# A nanobody on a DUF982 domain: edits at the interface

## The surface we are covering

Picture a shallow surface built from two helical stretches and the loops beside them. It offers a mixed chemistry: greasy side chains, acidic ones, a few polar groups and a good deal of exposed backbone. It belongs to our target, a DUF982 domain-containing protein from the Rhizobium/Agrobacterium group; the sequence shown may be one domain of it. The binder is a nanobody. Please keep in mind that the structures and the binding outcomes in this talk are all computed, not measured. Whether any of these designs really binds is unknown.

Target sequence: MSGGQKMISSSAREDIVQWRVPVAIRIGYGPIELVQGPAEACRYLADRWPFVGGTYHDLAESRCRAAMYRRASVEEARNIFISAAQEACLLD

Starting nanobody: QVQLVESGGGLVRTGGSLRLSCAASGSLSDNYVVKWYRQAPGLQREWIATINYQNAKRYASSVEGRFTGSRENEETVYLYLNNLEPEDTAVYYCEVILLLNQESYWGQGTQVTVSS

This is the structural model for those sequences.
């Protein structure tokens, strides 16, 4: 039996999906935060989203998750995330 | 397809109150937001309030505590302006953003003038 081997993969950084233009949001009285892509968007939608029960919240989570794995359009996911942010009153 | 009419502006004294309305012709989709802006002569348009279809709200710090937005029926969103000051003098505009496609519609504006 061969033992395991350490792998250092630089290609993991090239697989991170980002938007060409970040989405700027403001949560509560906090600073403007730049959301760089679908993975980061999923984190906000899951952990820091201030609006409960929004139709676009669930759609944005689904589309951004799919876009992280390149199973959906990256820019369509961005547009839906913008709709979720508008719904949650996070865009000035 | 959607036409917006702001109304309710006028002349009031410092400390006075007004109620602005943003009325849509026809039914809007279930999922939209209304944003209020104002523009004083020679200045850039300033965002002041957002109200969503479930009456969640956010305000610019310059008006928080004095202005209140409310969706009170399916056709009209109101902005209540209280404790008005001369620097609140501006043309007030509403914008409706449809969340499905992010299409944006604007009204013509309503003038608010606050005298000392």
């Amino acid at each position: 039996m061969s033992g395991g081997q350490k792998m250092i993969s630089s290609s993991a950084r090239e697989d991170i999906v980002q938007w060409r233009v970040p989405v700027a949001i403001r949560i509560g009285y906090g600073p403007i935060e730049l959301v760089q892509g679908p993975a980061e968007a999923c984190r906000y939608l899951a952990d820091r989203w201030p609006f409960v029960g929004g139709t676009y919240h669930d759609l944005a989570e689904s589309r951004c998750r799919a876009a992280m794995y390149r199973r959906a359009s990256v820019e369509e996911a961005r547009n839906i995330f913008i709709s979720a942010a508008q719904e949650a009153c996070l865009l000035d | 397809q959607v036409q917006l009419v702001e109304s309710g502006g006028g002349l009031v004294r410092t400390g006075g109150s007004l109620r602005l309305s943003c009325a849509a012709s026809g039914s809007l989709s279930d999922n939209y937001v209304v944003k209020w802006y104002r523009q004083a002569p020679g200045l850039q348009r300033e965002w002041i309030a957002t109200i969503n279809y479930q009456n969640a709200k956010r305000y610019a710090s310059s008006v928080e505590g004095r202005f209140t937005g409310s969706r009170e029926n399916e056709e009209t969103v109101y902005l209540y302006l209280n404790n008005l000051e001369p620097e609140d003098t501006a043309v007030y505009y509403c914008e409706v953003i449809l969340l499905l496609n992010q299409e944006s519609y604007w009204g013509q504006g309503t003038q608010v003038t606050v005298s000392s």

On the target, the helices contribute T55, Y56, N79, I82, S83, Q86 and E87, and the loops contribute R26, G28, Y29, F51, G54, C89, L91 and D92. In the starting model, the binder's CDR3 lies along the helix from N79 to E87, with L99 and Q102 as its main contacts. CDR2 reaches F51, E87 and C89 through N52, Y53, Q54 and A56, while R58 sits near the target's R26 and D92. From the framework, W47 meets D92 and E64 meets Y29.

Each edit goes into the best design so far, which I call the working design. We begin with the starting nanobody in that role.

## Trial 1: Q102H

In CDR3, glutamine 102 becomes histidine. In terms of binding the target, Q102H presumably makes the binder far inferior to the working design, so Q102 stays. Q102 hydrogen-bonds to the target's S83 and to the backbone of N79, and it rests against I82. With H102, the model finds no placement it can trust. Histidine is a differently shaped polar group, and it may not replace glutamine's contacts here.

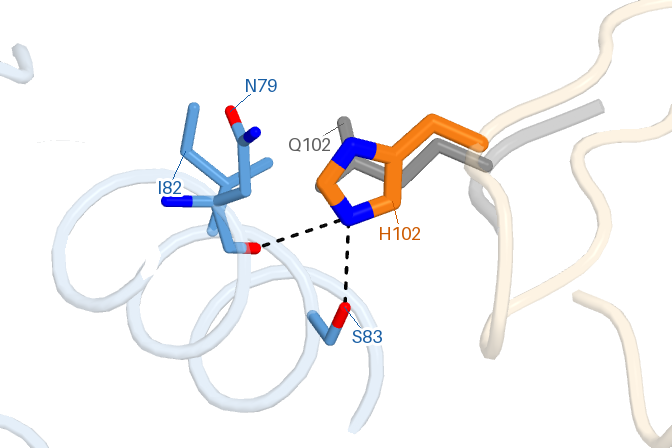
Q102H beside target residues N79, I82 and S83, with the old side chain in gray, the new one in orange and the target in blue. Throughout, dashed lines are the polar contacts of just the one model drawn; a bond that most other predictions lack is treated as absent in the text.

## Trial 2: R58K

At the end of CDR2, arginine 58 becomes lysine. If R58K is introduced, the predicted verdict for binding is improvement, and the edit is carried forward. R58 forms a salt bridge with the target's D92 and bonds to the backbone of C89, but its positive charge also sits close to that of R26. K58 keeps the salt bridge and the C89 contacts, and adds a hydrogen bond to the backbone of R26 and packing against G28. Lysine is still positive, so the gain may come from these added contacts rather than from any change of charge.

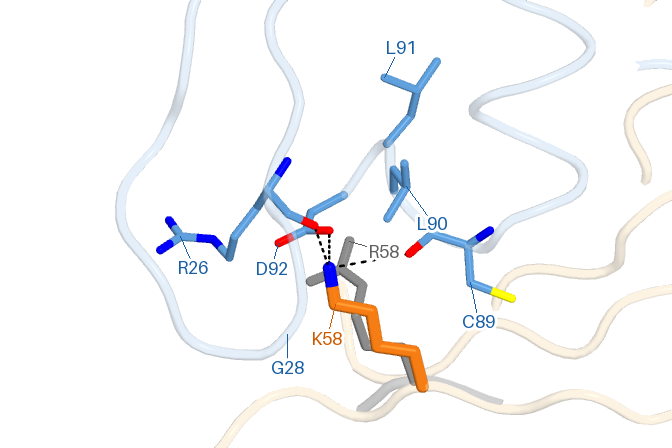
R58K beside target residues R26, G28, C89, L90, L91 and D92.

## Trial 3: Y53W

Tyrosine 53, in CDR2, becomes tryptophan. Y53W, when placed in the working design, is predicted to shift binding to the target unfavorably, and by a large margin. Y53 stays. It both hydrogen-bonds to the target's E87 and packs against it. W53 keeps the hydrogen bond but loses the packing, and the binder's E64 no longer rests on Y29. The likely problem is size: tryptophan is bulkier than tyrosine, and this spot may not have room for it.

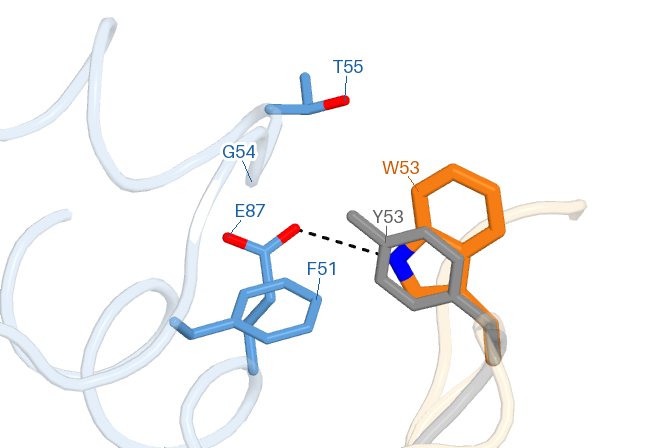
Y53W beside target residues F51, G54, T55 and E87.

## Trial 4: L99I

Leucine 99, in the middle of CDR3, becomes isoleucine. L99I, applied to this binder, yields what is predicted to be a looser binder of the target, so L99 stays. Leucine packs on Y56, S83, Q86 and E87, and its backbone bonds to S83. Isoleucine keeps most of this but loses Q86. Nearby, the backbone bond from L100 to Y56 and the bond from Q102 to S83 also disappear, while Y53 gains bonds to T55 and N52 gains packing on C89. The two side chains are equally greasy, so the difference probably lies in shape: isoleucine branches closer to the backbone.

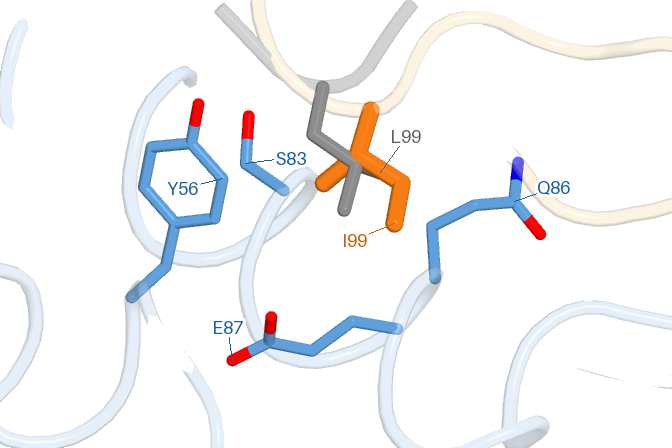
L99I beside target residues Y56, S83, Q86 and E87.

## Trial 5: K35S and Q102Y

Two edits arrive together: lysine 35 in CDR1 becomes serine, and Q102 becomes tyrosine. Introducing K35S and Q102Y into the binder greatly decreases its predicted affinity for the target, and neither is kept. In the working design, K35 bonds to Q86 and to the backbone of L91, while Q102 bonds to S83 and packs on I82. With both changed, neither new side chain settles into a reliable position. Serine is too short to stand in for lysine's long reach, and tyrosine is much bulkier than glutamine. Either could be at fault, and this trial cannot separate them.

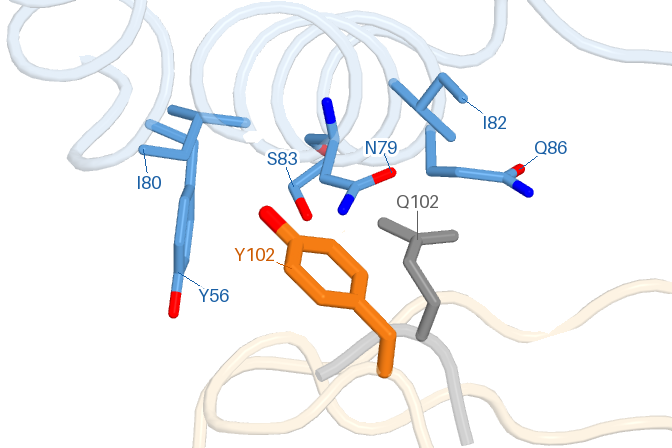
Q102Y, laid onto the earlier design's pose, beside target residues Y56, N79, I80, I82, S83 and Q86.

## Trial 6: K35T

Now position 35 changes alone, from lysine to threonine. Introduced into the binder, K35T gives a predicted affinity that is compromised, so K35 remains. The bonds to Q86 and the L91 backbone vanish, and T35 holds no lasting contact with the target. Around it, V33 loses its packing on Q86, and K58 loses its contacts with G28 and the C89 backbone. Threonine is short and uncharged, so it probably cannot span the distance that lysine covers.

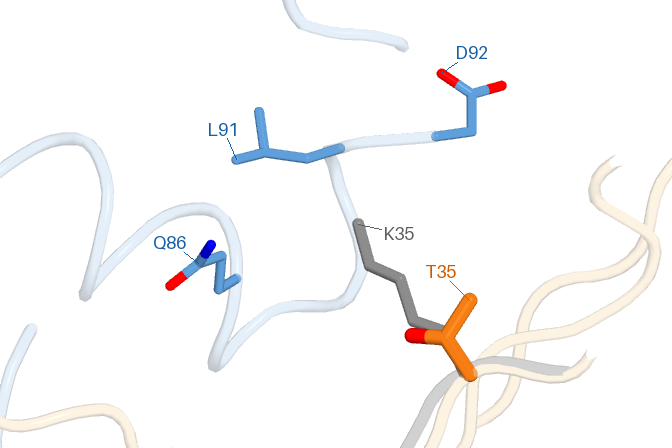
K35T beside target residues Q86, L91 and D92.

## Trial 7: T50I

Threonine 50, in CDR2, becomes isoleucine. In terms of binding the target, T50I presumably makes the binder on par with the working design, and T50 is retained. Both side chains pack on C89. Elsewhere the changes are mixed: N52 gains packing on C89, E64 loses its hydrogen bond to Y29, and L99 loses its packing on S83. The added greasy surface seems to bring nothing extra at C89.

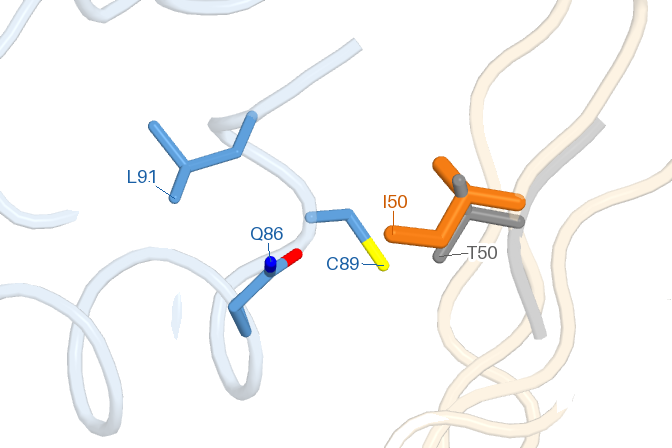
T50I beside target residues Q86, C89 and L91.

## Trial 8: I97K

Isoleucine 97, early in CDR3, becomes lysine. If I97K is introduced, the predicted verdict for binding is severe impairment, and I97 stays. This is a puzzle, because I97 only grazes the target's Q86, so there is little direct contact to lose. K97 has no dependable position in the model. Swapping a greasy side chain for a charged one may disturb the loop itself, but the contacts do not show this.

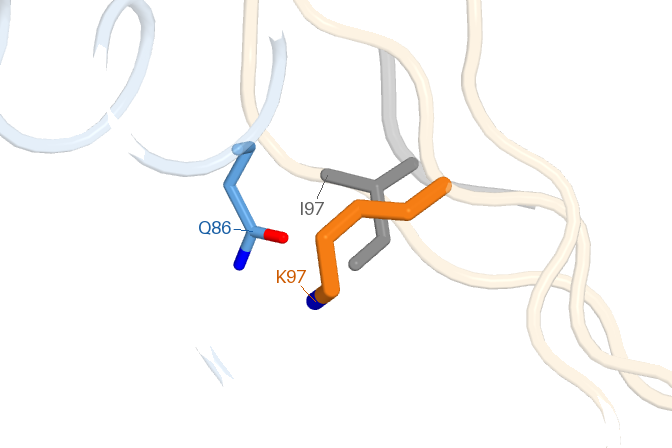
I97K beside target residue Q86.

## Trial 9: A56M and L100Y

Here alanine 56 in CDR2 becomes methionine, and leucine 100 in CDR3 becomes tyrosine. A56M with L100Y, when placed in the working design, is predicted to leave binding to the target about where it was. Neither is adopted. A56 touches F51; M56 spreads over P50, F51, A88 and C89. Position 100 bonds to Y56 through its backbone, before and after. V33, meanwhile, loses its packing on Q86. The larger greasy contact at 56 does not translate into a predicted gain, perhaps because something else offsets it.

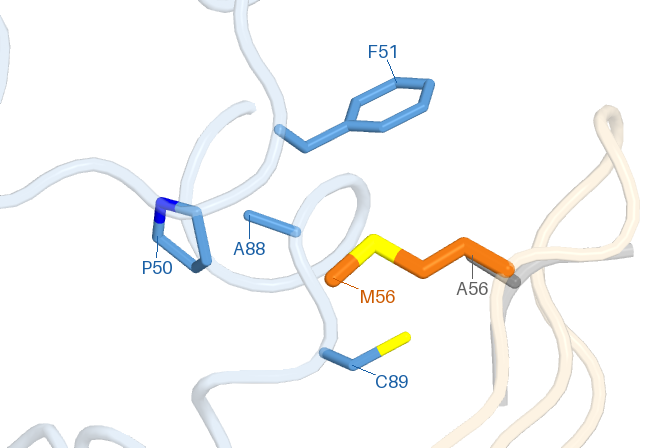
A56M beside target residues P50, F51, A88 and C89.

## Trial 10: Y59V

Tyrosine 59, at the end of CDR2, becomes valine. Y59V, applied to this binder, yields what is predicted to be a tighter binder of the target, and it joins R58K in the working design. Y59 merely brushes the target's Y29. With valine, the backbone at 59 bonds to Y29, and the neighboring K58 gains a bond to the backbone of G28. E64 gives up its hydrogen bond to Y29. A smaller side chain may let this strand sit closer to the loop.

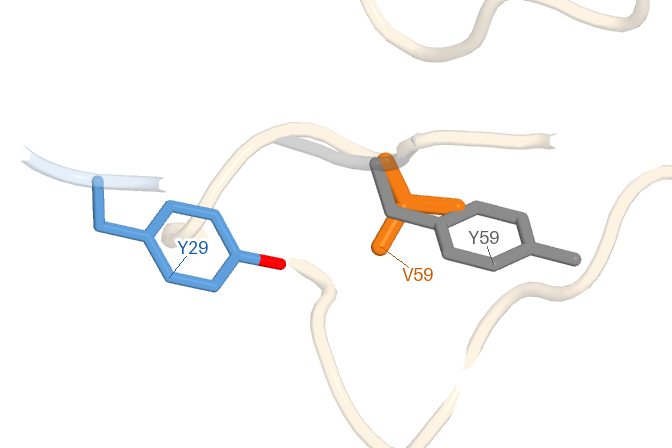
Y59V beside target residue Y29.

## Trial 11: L100Y

L100Y returns, this time alone. Introducing L100Y into the binder leaves its predicted affinity for the target roughly unchanged, and L100 stays. The contact is the same in both versions: a backbone bond to Y56. Since the side chain is not part of that bond, it is reasonable that its identity matters little.

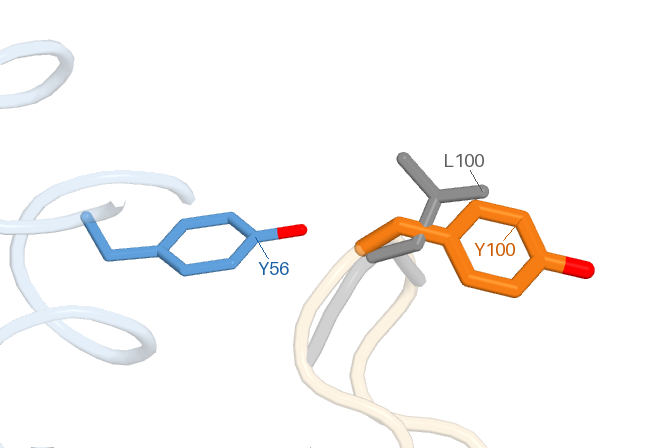
L100Y beside target residue Y56.

## Trial 12: Y53F

We come back to position 53, with phenylalanine in place of tyrosine. Introduced into the binder, Y53F gives a predicted affinity that is compromised, so Y53 stays. The hydrogen bond to E87 goes, the packing goes with it, and F53 holds no stable contact. Phenylalanine is tyrosine without the hydroxyl, which suggests that this polar group helps anchor the ring beside an acidic residue.

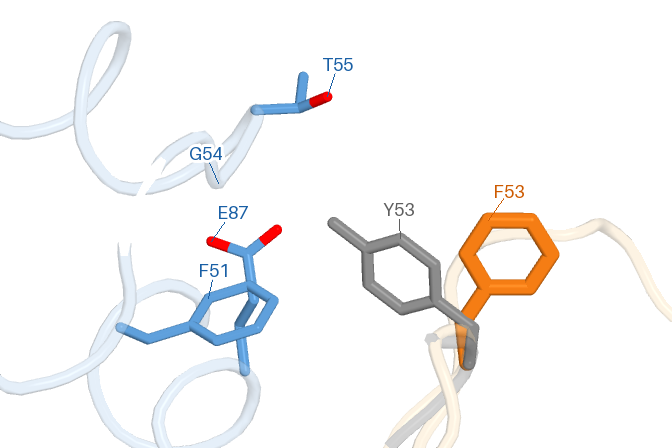
Y53F beside target residues F51, G54, T55 and E87.

## Trial 13: N31L and Q102H

Asparagine 31 in CDR1 becomes leucine, and Q102H reappears alongside it. In terms of binding the target, N31L with Q102H presumably makes the binder superior to the working design, and both are carried forward. N31 only skims T55, whereas L31 packs against it. H102 keeps the bond to the N79 backbone and the packing on I82, and adds packing on N79 and a bond to S83. Y53 also gains a bond to the T55 backbone, while L99 loses its packing on S83. Q102H alone fared badly in the starting nanobody, but the background now differs at 31, 58 and 59. Which difference matters is not resolved, nor is the share owed to each edit.

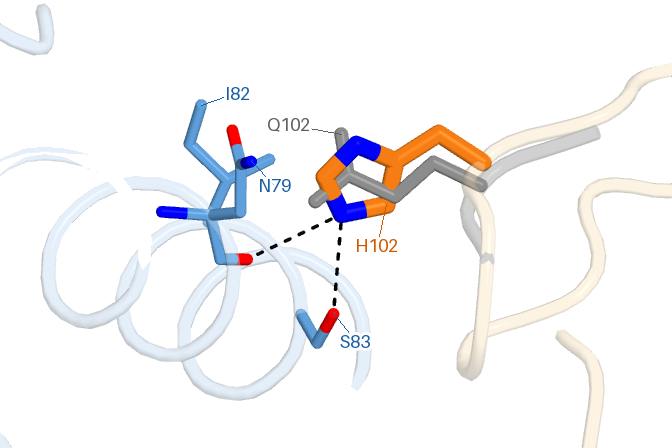
Q102H beside target residues N79, I82 and S83.

## Trial 14: L31K and K57P

Leucine 31 becomes lysine, and lysine 57 in CDR2 becomes proline. If L31K and K57P are introduced, the predicted verdict for binding is strong impairment, and both are dropped. L31's packing on T55 shrinks to a faint touch. K57 had little contact with C89, and P57 has none that lasts. K58 also loses its bond to the G28 backbone. Charge at 31 or proline's stiffness at 57 could each do harm, and the pair cannot be untangled.

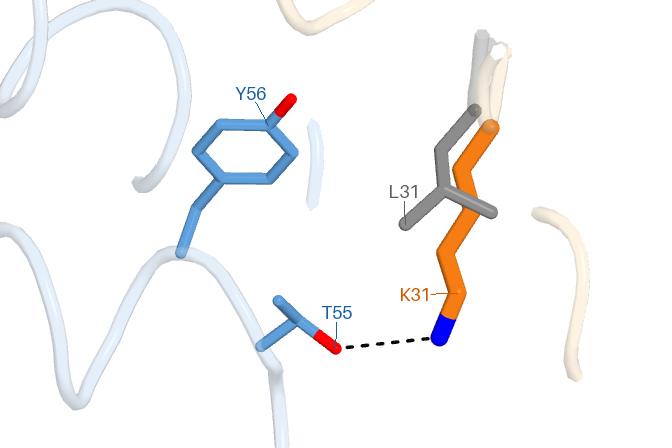
L31K beside target residues T55 and Y56.

## Trial 15: L98E and H102Q

In CDR3, leucine 98 becomes glutamate, and histidine 102 goes back to glutamine. L98E with H102Q, when placed in the working design, is predicted to shift binding to the target unfavorably, so L98 and H102 stay. Position 98 has no steady target contact in either version. Q102 retains the bonds to S83 and the N79 backbone and the packing on I82, losing only the packing on N79. L31 even gains Y56, and L99 regains S83. The contacts explain little here, though a new negative charge at 98 may be unwelcome.

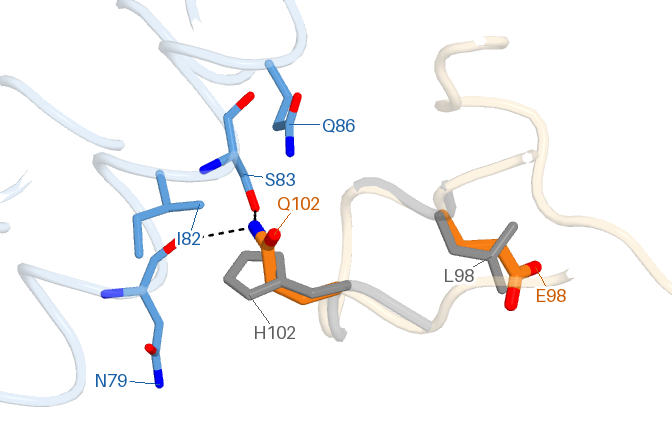
H102Q and L98E beside target residues N79, I82, S83 and Q86.

## Trial 16: N52H

Asparagine 52, in CDR2, becomes histidine. N52H, applied to this binder, yields what is predicted to be a much looser binder of the target, and N52 stays. Asparagine packs on F51 and bonds to the backbone of E87. For H52, the model offers no position worth relying on. Histidine's larger ring may not fit where the compact asparagine does.

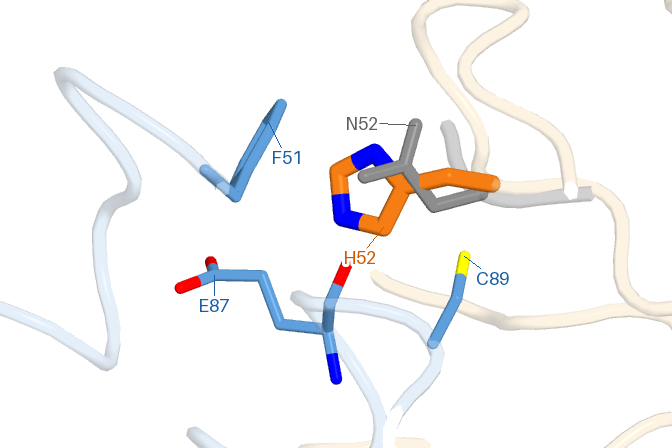
N52H, laid onto the earlier design's pose, beside target residues F51, E87 and C89.

## The design we end with

The best design overall carries N31L, R58K, Y59V and Q102H, and it is predicted to bind far better than the starting nanobody.

Final nanobody: QVQLVESGGGLVRTGGSLRLSCAASGSLSDLYVVKWYRQAPGLQREWIATINYQNAKKVASSVEGRFTGSRENEETVYLYLNNLEPEDTAVYYCEVILLLNHESYWGQGTQVTVSS

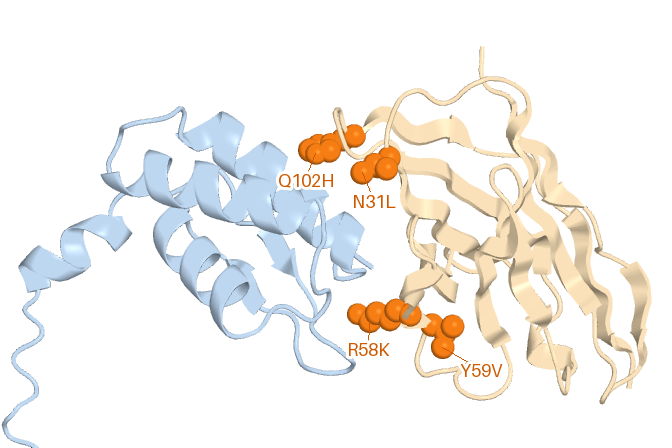
The whole final complex, with the target in pale blue, the binder in pale orange, and the side chains that differ from the start as orange spheres.

## What this target wants from a binder

Along the helix from N79 to E87, the predictions favor leucine at binder position 99, where even isoleucine costs something. At 102 they favor a polar side chain that reaches S83 and the N79 backbone. Histidine does this in the final design, but its value seems to depend on the surroundings, since it failed in the starting one.

Near Q86 and L91, position 35 calls for a long side chain that can hydrogen-bond, and lysine fills that role; threonine falls short. Beside E87, position 53 calls for tyrosine, with both its ring and its hydroxyl: tryptophan and phenylalanine are each predicted to be worse. Next to it, position 52 favors compact asparagine over histidine.

Around the loop from R26 to Y29, lysine at 58 reaches exposed backbone, and a small valine at 59 is preferred to tyrosine. At 31, greasy leucine against T55 looks favorable, though it was only ever tested alongside other edits.

Positions 50 and 100 tolerate change without predicted benefit, and extra bulk at 56 shows none either. What the predictions advise against is a lysine at 97, even though that position hardly meets the target. Charge at 31 or 98 and proline at 57 also deserve caution, with the doubt that comes from edits tested in pairs.